Client: A phenylalanine on a loop of my target, the HTH-type transcriptional regulator GltR from Rhodobacterales, sits against my nanobody. What surrounds it?

Target sequence: MDISLIKTFIEVARTGSFVAASSRLFVTQSAVSLRIQRLEDSLGHPLFIRSKAGAVLTPEGTQFERYALSLLKIWEEARQQISIPEGYTRAFYVGAEYSLWPLLGFAGWTPYRGPCPN

Starting nanobody: QVQLQESGGGLVQAGGSLRLSCAASGTSLRDSSWGWYRQAPGKERELVAGILSDGGTYYADSVKGRFTISRDNAKNTVYLQMNSLKPEDTAVYYCAVREEGPYAYEDDEIYWGQGTQVTVSS

This is the structural model for those sequences.
């Protein structure tokens, strides 16, 4: 599976245009068309209705879009975790959680006091 | 906020070569895709070459076999080697970069350079 197919699908869906998507992805329009065709072949359903005015999602395309966004999020998270140096993987994850605590308003929270019962 | 500076443009005879450079500053670009675009007077801007974060390269049909895109991540710089230049390659050449974040398409911005003139005389 090639994640570039998913990225390309999302960009065409967002812009409504194969040409606009190609410009934002830094690839040729023929590359965009090929990627969409491969994705549609793999799923067994057309995902776009293509016209001179642009591209709109089919019902199957609309349904797939939710999954495509989730797939891309999981892929990007995995890439980032693998790319972080080993010593930083655990420290970064803990540090990110600490940096979010002031933003989430935990300052007014009074946590449970006392040892955890067995 | 990324700032791009193109260099290496100029006047060259048909059949000659130029190498364009585009250096980025103002941010760290860990996962980025880069593009070279060009615009001749009275024409729409067109993709010349792209190099994606995974290393994949793409070329307009009009420049395949003559132009090569590459990058040096240590210098935050992308290059366009332009060989066998033709008068129809005359244009302002723009560099563009897109950062790829951990969350797709939420804060995707494309940053553009100011452009560098390439003129190919016959």
């Amino acid at each position: 599976m090639d994640i570039s197919l998913i990225k390309t699908f999302i960009e065409v869906a967002r812009t409504g245009s194969f040409v606009a998507a190609s410009s934002r992805l830094f690839v040729t329009q023929s590359a965009v068309s090929l990627r969409i065709q491969r994705l549609e072949d793999s799923l067994g359903h057309p995902l776009f209705i293509r016209s001179k005015a642009g591209a709109v999602l089919t019902p199957e395309g609309t349904q797939f879009e939710r999954y495509a966004l989730s797939l891309l999020k999981i892929w990007e998270e995995a890439r980032q975790q693998i790319s972080i140096p080993e010593g930083y993987t655990r420290a970064f994850y803990v540090g990110a959680e600490y940096s979010l605590w002031p933003l989430l308003g935990f300052a007014g929270w009074t946590p449970y006091r006392g040892p955890c019962p067995n | 906020q990324v700032q791009l500076q193109e260099s290496g443009g100029g006047l060259v005879q048909a059949g000659g070569s130029l190498r364009l450079s585009c250096a980025a500053s103002g941010t760290s670009l860990r996962d980025s895709s880069w593009g070279w675009y060009r615009q001749a007077p009275g024409k729409e801007r067109e993709l010349v070459a792209g190099i994606l974060s995974d290393g994949g390269t793409y070329y307009a049909d009009s420049v395949k076999g003559r132009f090569t895109i590459s990058r040096d991540n240590a210098k935050n710089t992308v290059y366009l080697q332009m060989n066998s230049l033709k008068p129809e390659d005359t244009a302002v050449y723009y560099c563009a970069v897109r950062e790829e974040g951990p969350y797709a398409y939420e804060d995707d911005e494309i940053y553009w350079g100011q452009g560098t003139q390439v003129t190919v005389s016959s």

Consultant: That is the target's F26, met by the binder's S33, Y37, L47, A96, R98 and I110. Nearby target helices carry the positively charged K7, R14, R24, R35 and R79. Numbering runs sequentially along each chain, without an antibody scheme. Every structure and effect on binding here is a computational prediction, not a measurement.

Client: If the binder's CDR3 change Y105→F were built, would it beat the starting design?

Consultant: Probably not; they are predicted to be even. Either ring lies against the target's E11 and L72, and the backbone hydrogen bond to R14 survives, so the hydroxyl seems dispensable. Y105 stays.

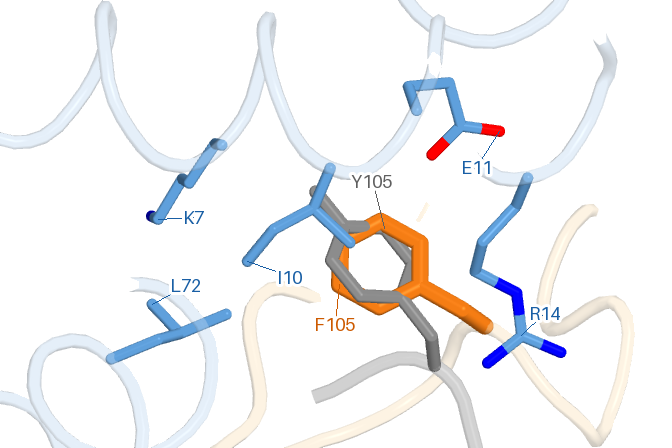
Y105→F near the target's E11, R14 and L72, with the old side chain gray, the new one orange and target residues blue. Only one of the repeated predictions is pictured each time, with dashes for its possible hydrogen bonds; the text follows the consensus of the predictions, so the two can differ.

Client: In the model, does D31→F in CDR1 tighten or loosen the complex?

Consultant: It tightens the modelled complex and is carried forward. Aspartate forms a salt bridge with the target's R79, whereas phenylalanine rests against R79, Q80 and S83. The binder's S53 and E100 pick up polar contacts with R79, so the ring may add buried surface while others satisfy the charge.

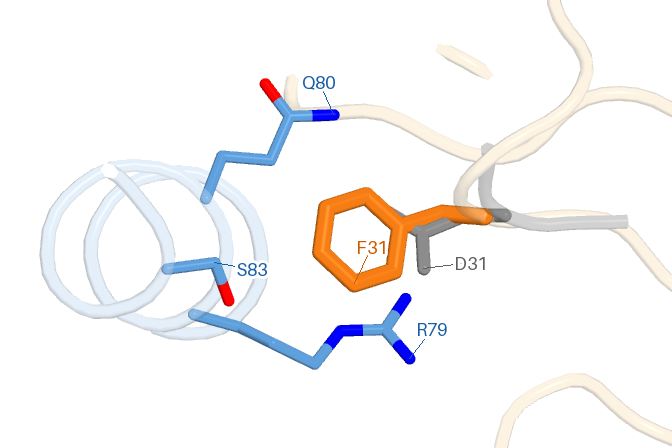
D31→F beside the target's R79, Q80 and S83.

Client: I need at least a match for the best design so far. Does Y105→E + I110→L in CDR3 clear that bar?

Consultant: No, it is predicted to fall far short, with no reliable placement on the target. Y105 normally touches the target's L72, and I110 its R24 and F26. Losing the ring or reshaping the contact with F26 could be responsible; this variant cannot separate them.

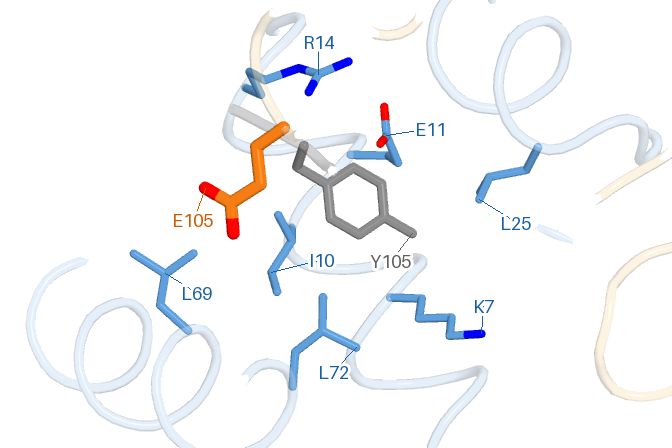
Y105→E amid the target's K7, E11, R14 and L72.

Client: Does W34→Y in CDR1 leave the target more firmly bound?

Consultant: No, just as firmly, by prediction. Both aromatic side chains only graze the target's F26, so little changes at the interface. W34 stays.

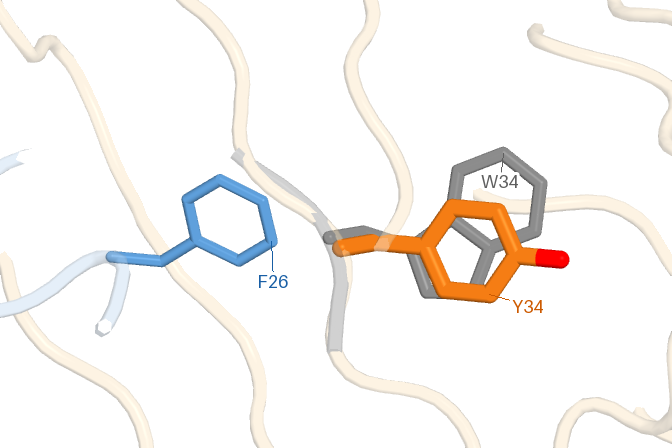
W34→Y near the target's F26.

Client: Would a variant with L52→F in CDR2 outdo the best design so far?

Consultant: Probably not; it is expected to be far weaker. Leucine sits against the target's V27, but with phenylalanine the model finds no convincing arrangement. The larger, rigid ring may not fit there.

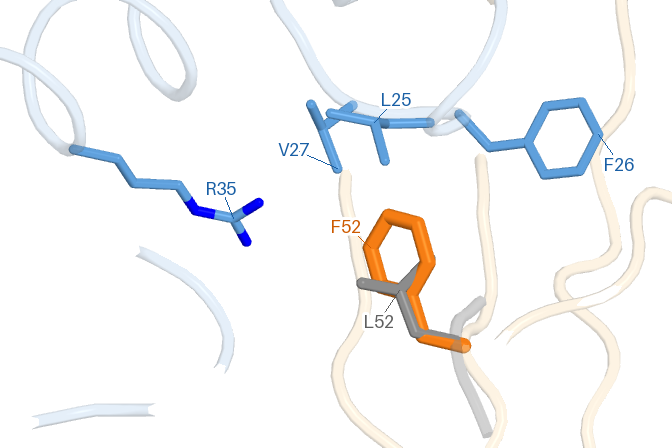
L52→F laid onto the earlier design's pose, near the target's V27 and R35.

Client: Which way does G35→R in CDR1 move the modelled complex?

Consultant: It is predicted to loosen it greatly. The glycine just brushes the target's F26, and arginine leaves the docking uncertain. A long, charged side chain probably intrudes on the space that ring occupies.

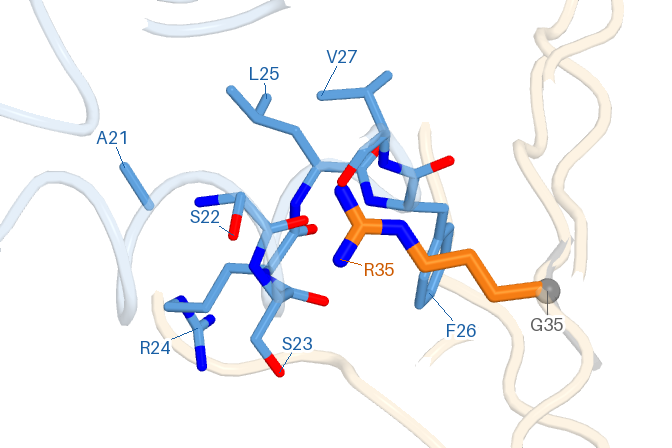
G35→R laid onto the earlier design's pose, by the target's S23, F26 and V27.

Client: Does Y58→D in CDR2 at least equal the best design so far?

Consultant: Yes, and it surpasses it in predicted binding, so it is kept. Tyrosine touches the target's V27 and A31 and hydrogen-bonds to R35. Aspartate retains V27 and hydrogen-bonds to both the backbone and side chain of T28. A short hydrogen-bond acceptor seems to suit this loop.

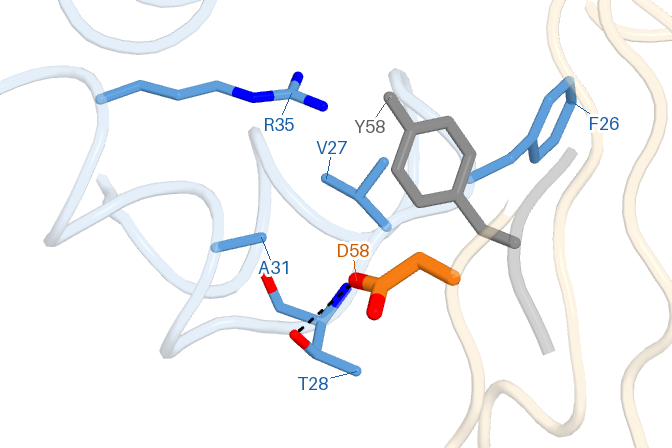
Y58→D with the target's V27, T28, A31 and R35.

Client: Is the hold any firmer with D107→G + D108→S in CDR3?

Consultant: No, the computed hold is about the same, and neither is kept. D107 has no steady contact, and glycine adds little. Serine preserves D108's backbone hydrogen bond to the target's R24 but loses the salt bridges to R14 and R24. It also removes a negative charge near the target's E11, which may compensate.

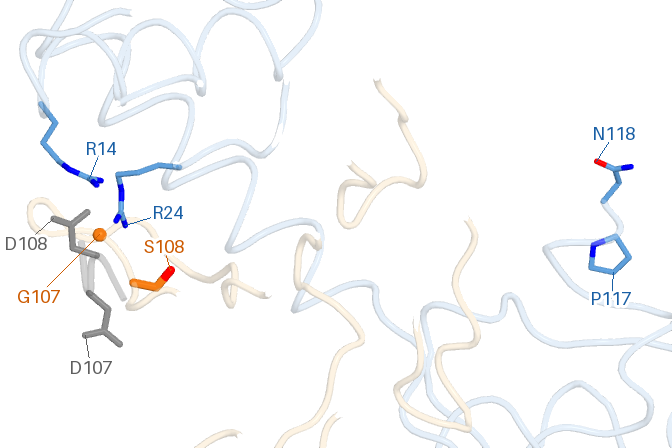
D107→G + D108→S near the target's R14 and R24.

Client: If G56→D were built into CDR2, would it come out ahead?

Consultant: Probably not; the prediction is a tie, so G56 stays. Glycine makes no lasting contact, while aspartate gains a salt bridge with the target's R35. Surface charge pairs often yield little, since both partners must shed water.

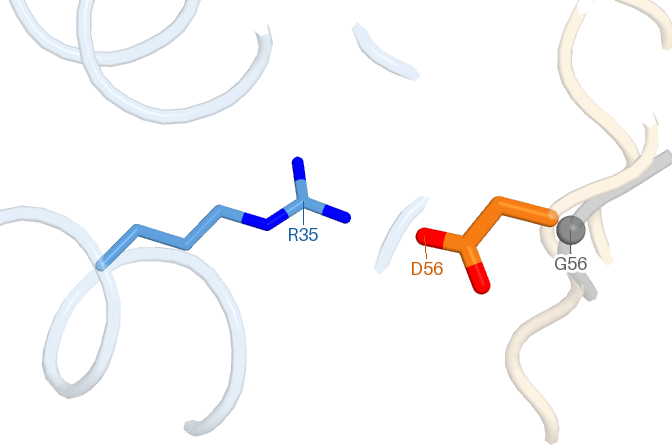
G56→D and the target's R35.

Client: Does L52→D tighten or loosen things?

Consultant: It tightens the modelled complex and is carried forward. Leucine by now only skims the target's L25 and R35, and aspartate only skims K7, but the binder shifts. Its D54 gains a salt bridge with the target's K7 and its S53 a backbone hydrogen bond to R79, while its Y37 loses a hydrogen bond to S23. The benefit may come from this repositioning, which a small acidic residue permits.

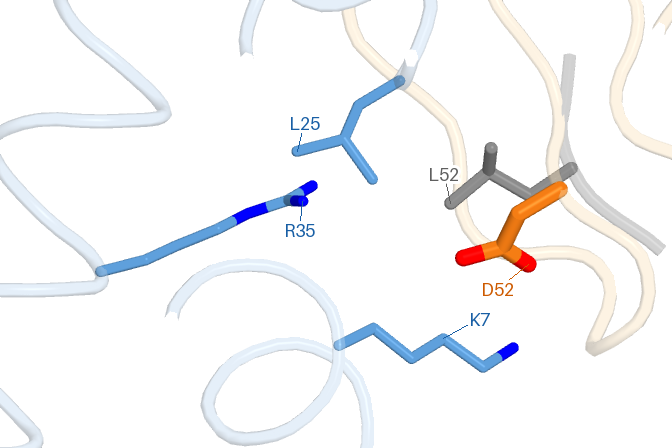
L52→D among the target's K7, L25 and R35.

Client: Does G56→D + P102→Y meet the standard of the best design so far?

Consultant: Yes, it is predicted to exceed it, and both are kept. D56 again pairs with the target's R35, though near the like-charged D2. In CDR3, proline touches only the target's L72, whereas tyrosine spreads over L69, L72 and K73 and makes a backbone hydrogen bond to E76. That broader coverage is a plausible cause, but G56→D tied alone only before the binder shifted, so the credit remains uncertain.

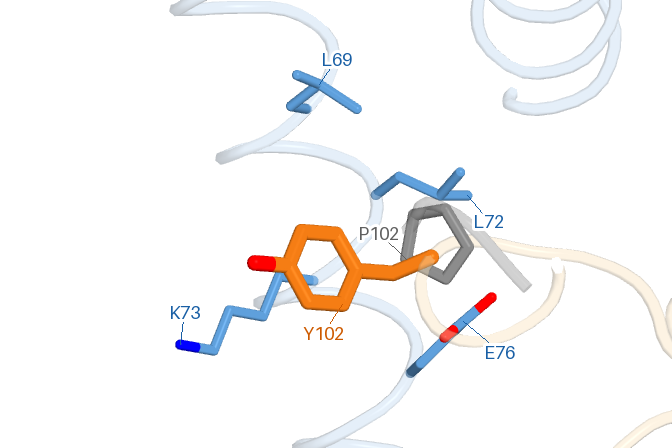
P102→Y against the target's L69, L72, K73 and E76.

Client: Is the target held more firmly with G35→K?

Consultant: No, far less firmly, according to the prediction. Glycine's light touch on the target's F26 gives way to no dependable binding arrangement. As with arginine, there is probably no room for a long, charged side chain.

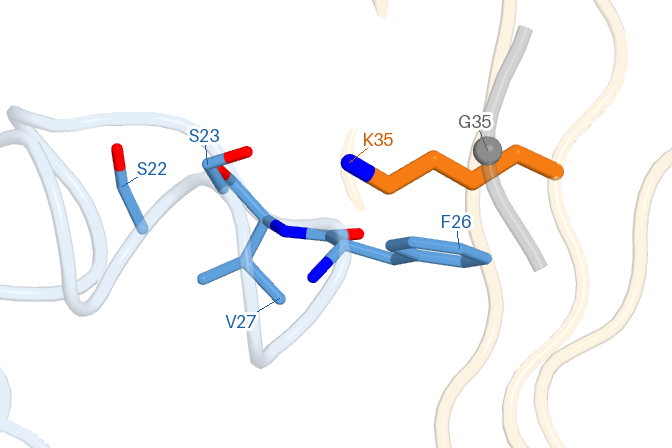
G35→K near the target's S22, S23, F26 and V27.

Client: Would E109→P in CDR3 beat the best design so far?

Consultant: Probably not; they are modelled as level, so E109 stays. Neither residue steadily touches the target. The binder's D108 loses its salt bridges to the target's R14 and R24, while its E106 gains a backbone hydrogen bond to R24. Those bridges again look expendable.

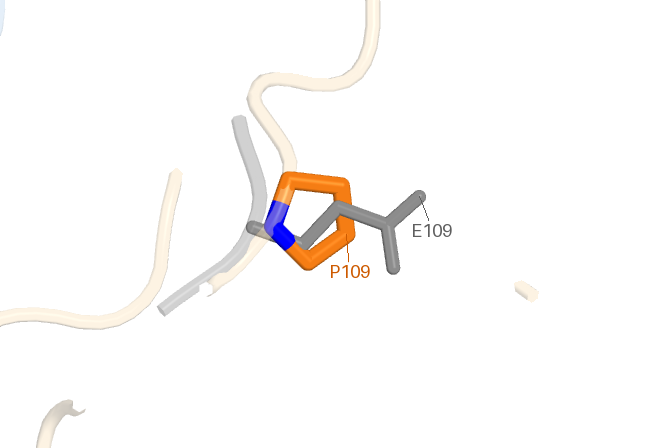
E109→P, with no target residue close enough to draw.

Client: Does E106→R in CDR3 make the complex tighter or looser?

Consultant: Neither; predicted binding is about unchanged, and E106 stays. Glutamate has no steady contact. Arginine brings positive charge near the target's R14 and R24, and the binder's D108 loses its bridge to R14. The contacts don't explain why this costs so little.

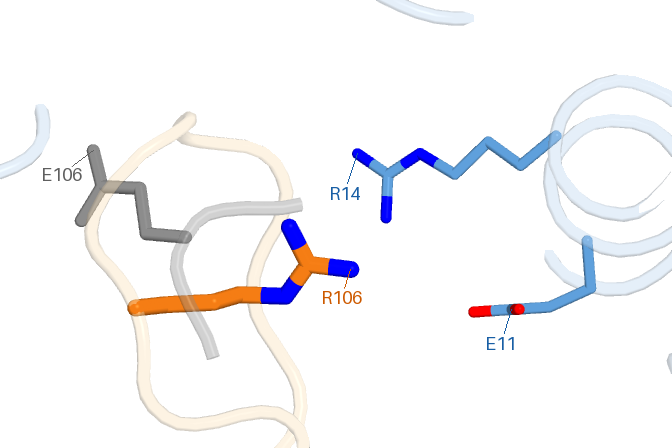
E106→R near the target's E11 and R14.

Client: Is G35→T at least as good as the best design so far?

Consultant: No, it is predicted to fall short. Threonine presses against the target's F26 more than glycine does, but the binder's A96 loses contact with that ring, and its D108 loses the bridge to R14. Even a modest side chain seems to crowd the pocket, though less severely than arginine or lysine.

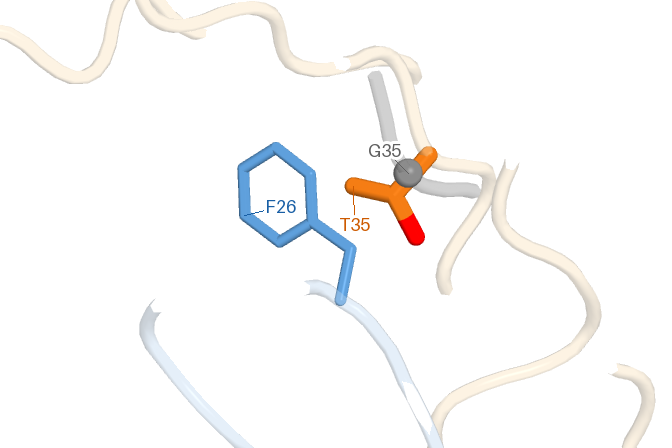
G35→T against the target's F26.

Client: Does D107→G alone give a firmer grip?

Consultant: No, the expected grip is just as firm. Neither residue keeps in contact with the target, and a new touch between the binder's R30 and the target's Q80 brings no evident benefit. D107 stays.

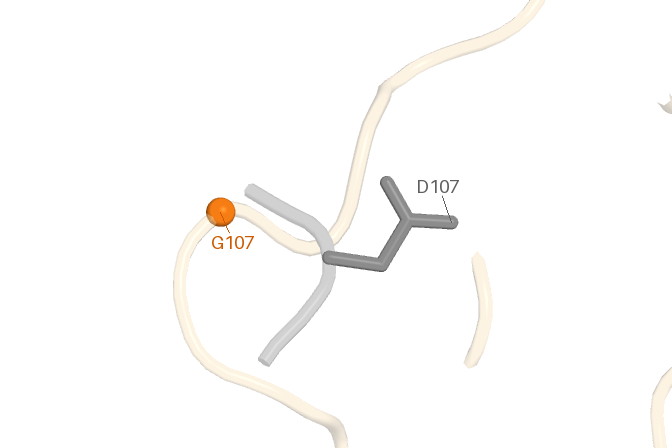
D107→G, with no target residue near enough to show.

Client: Suppose F31→D + D58→Y were built, restoring those starting residues. Would it beat the best design so far?

Consultant: Probably not; it is predicted to be far weaker. D31 regains its salt bridge with the target's R79 but lacks the ring's contact with E76. Y58 returns to the target's A31 and R35, giving up the hydrogen bonds to T28. The binder shifts, and its D52 trades the target's K7 for R35. This agrees with each change's earlier gain, though the loss cannot be divided between them.

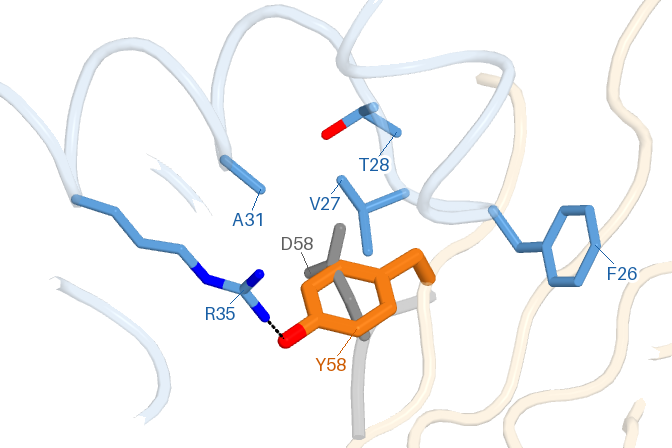
D58→Y beside the target's V27, T28, A31 and R35.

Client: Which design is best overall?

Consultant: The one with D31→F + L52→D + G56→D + Y58→D + P102→Y. It is predicted to bind far better than the start, with a confidently modelled interface.

Final nanobody: QVQLQESGGGLVQAGGSLRLSCAASGTSLRFSSWGWYRQAPGKERELVAGIDSDGDTDYADSVKGRFTISRDNAKNTVYLQMNSLKPEDTAVYYCAVREEGYYAYEDDEIYWGQGTQVTVSS

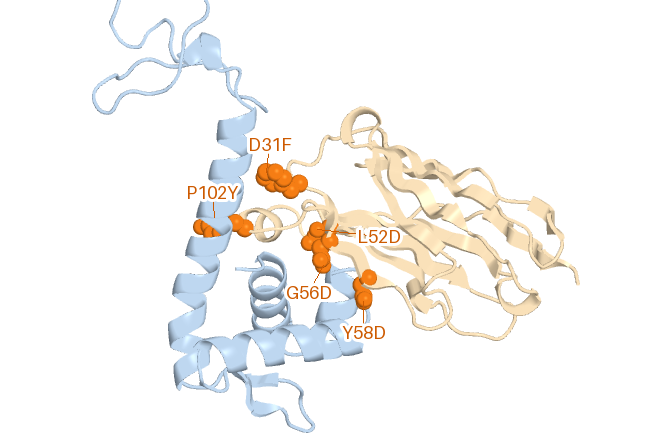
The whole final complex, with the target pale blue, the binder pale orange and side chains that differ from the start as orange spheres.

Client: What does this target want from a binder?

Consultant: The predictions favor a pocket for the target's F26, lined by the binder's S33, Y37, L47, A96, R98 and I110, with glycine at 35 leaving room. They favor aromatic rings against the target's helices: F31 on E76 and R79 and, less certainly, Y102 on L69, L72 and K73. At binder position 105, tyrosine or phenylalanine serves.

They also favor an acidic CDR2, with D58 hydrogen-bonding to the target's T28, and D52 and D54 pairing with its K7. Extra salt bridges are no guarantee: adding the binder's D56 alone, or losing D108's bridges, makes little predicted difference, as do the changes tried at 34, 106, 107 and 109. The predictions argue against side chains at binder position 35, a bulky ring at 52, Y105→E + I110→L together, and restoring D31 and Y58 together.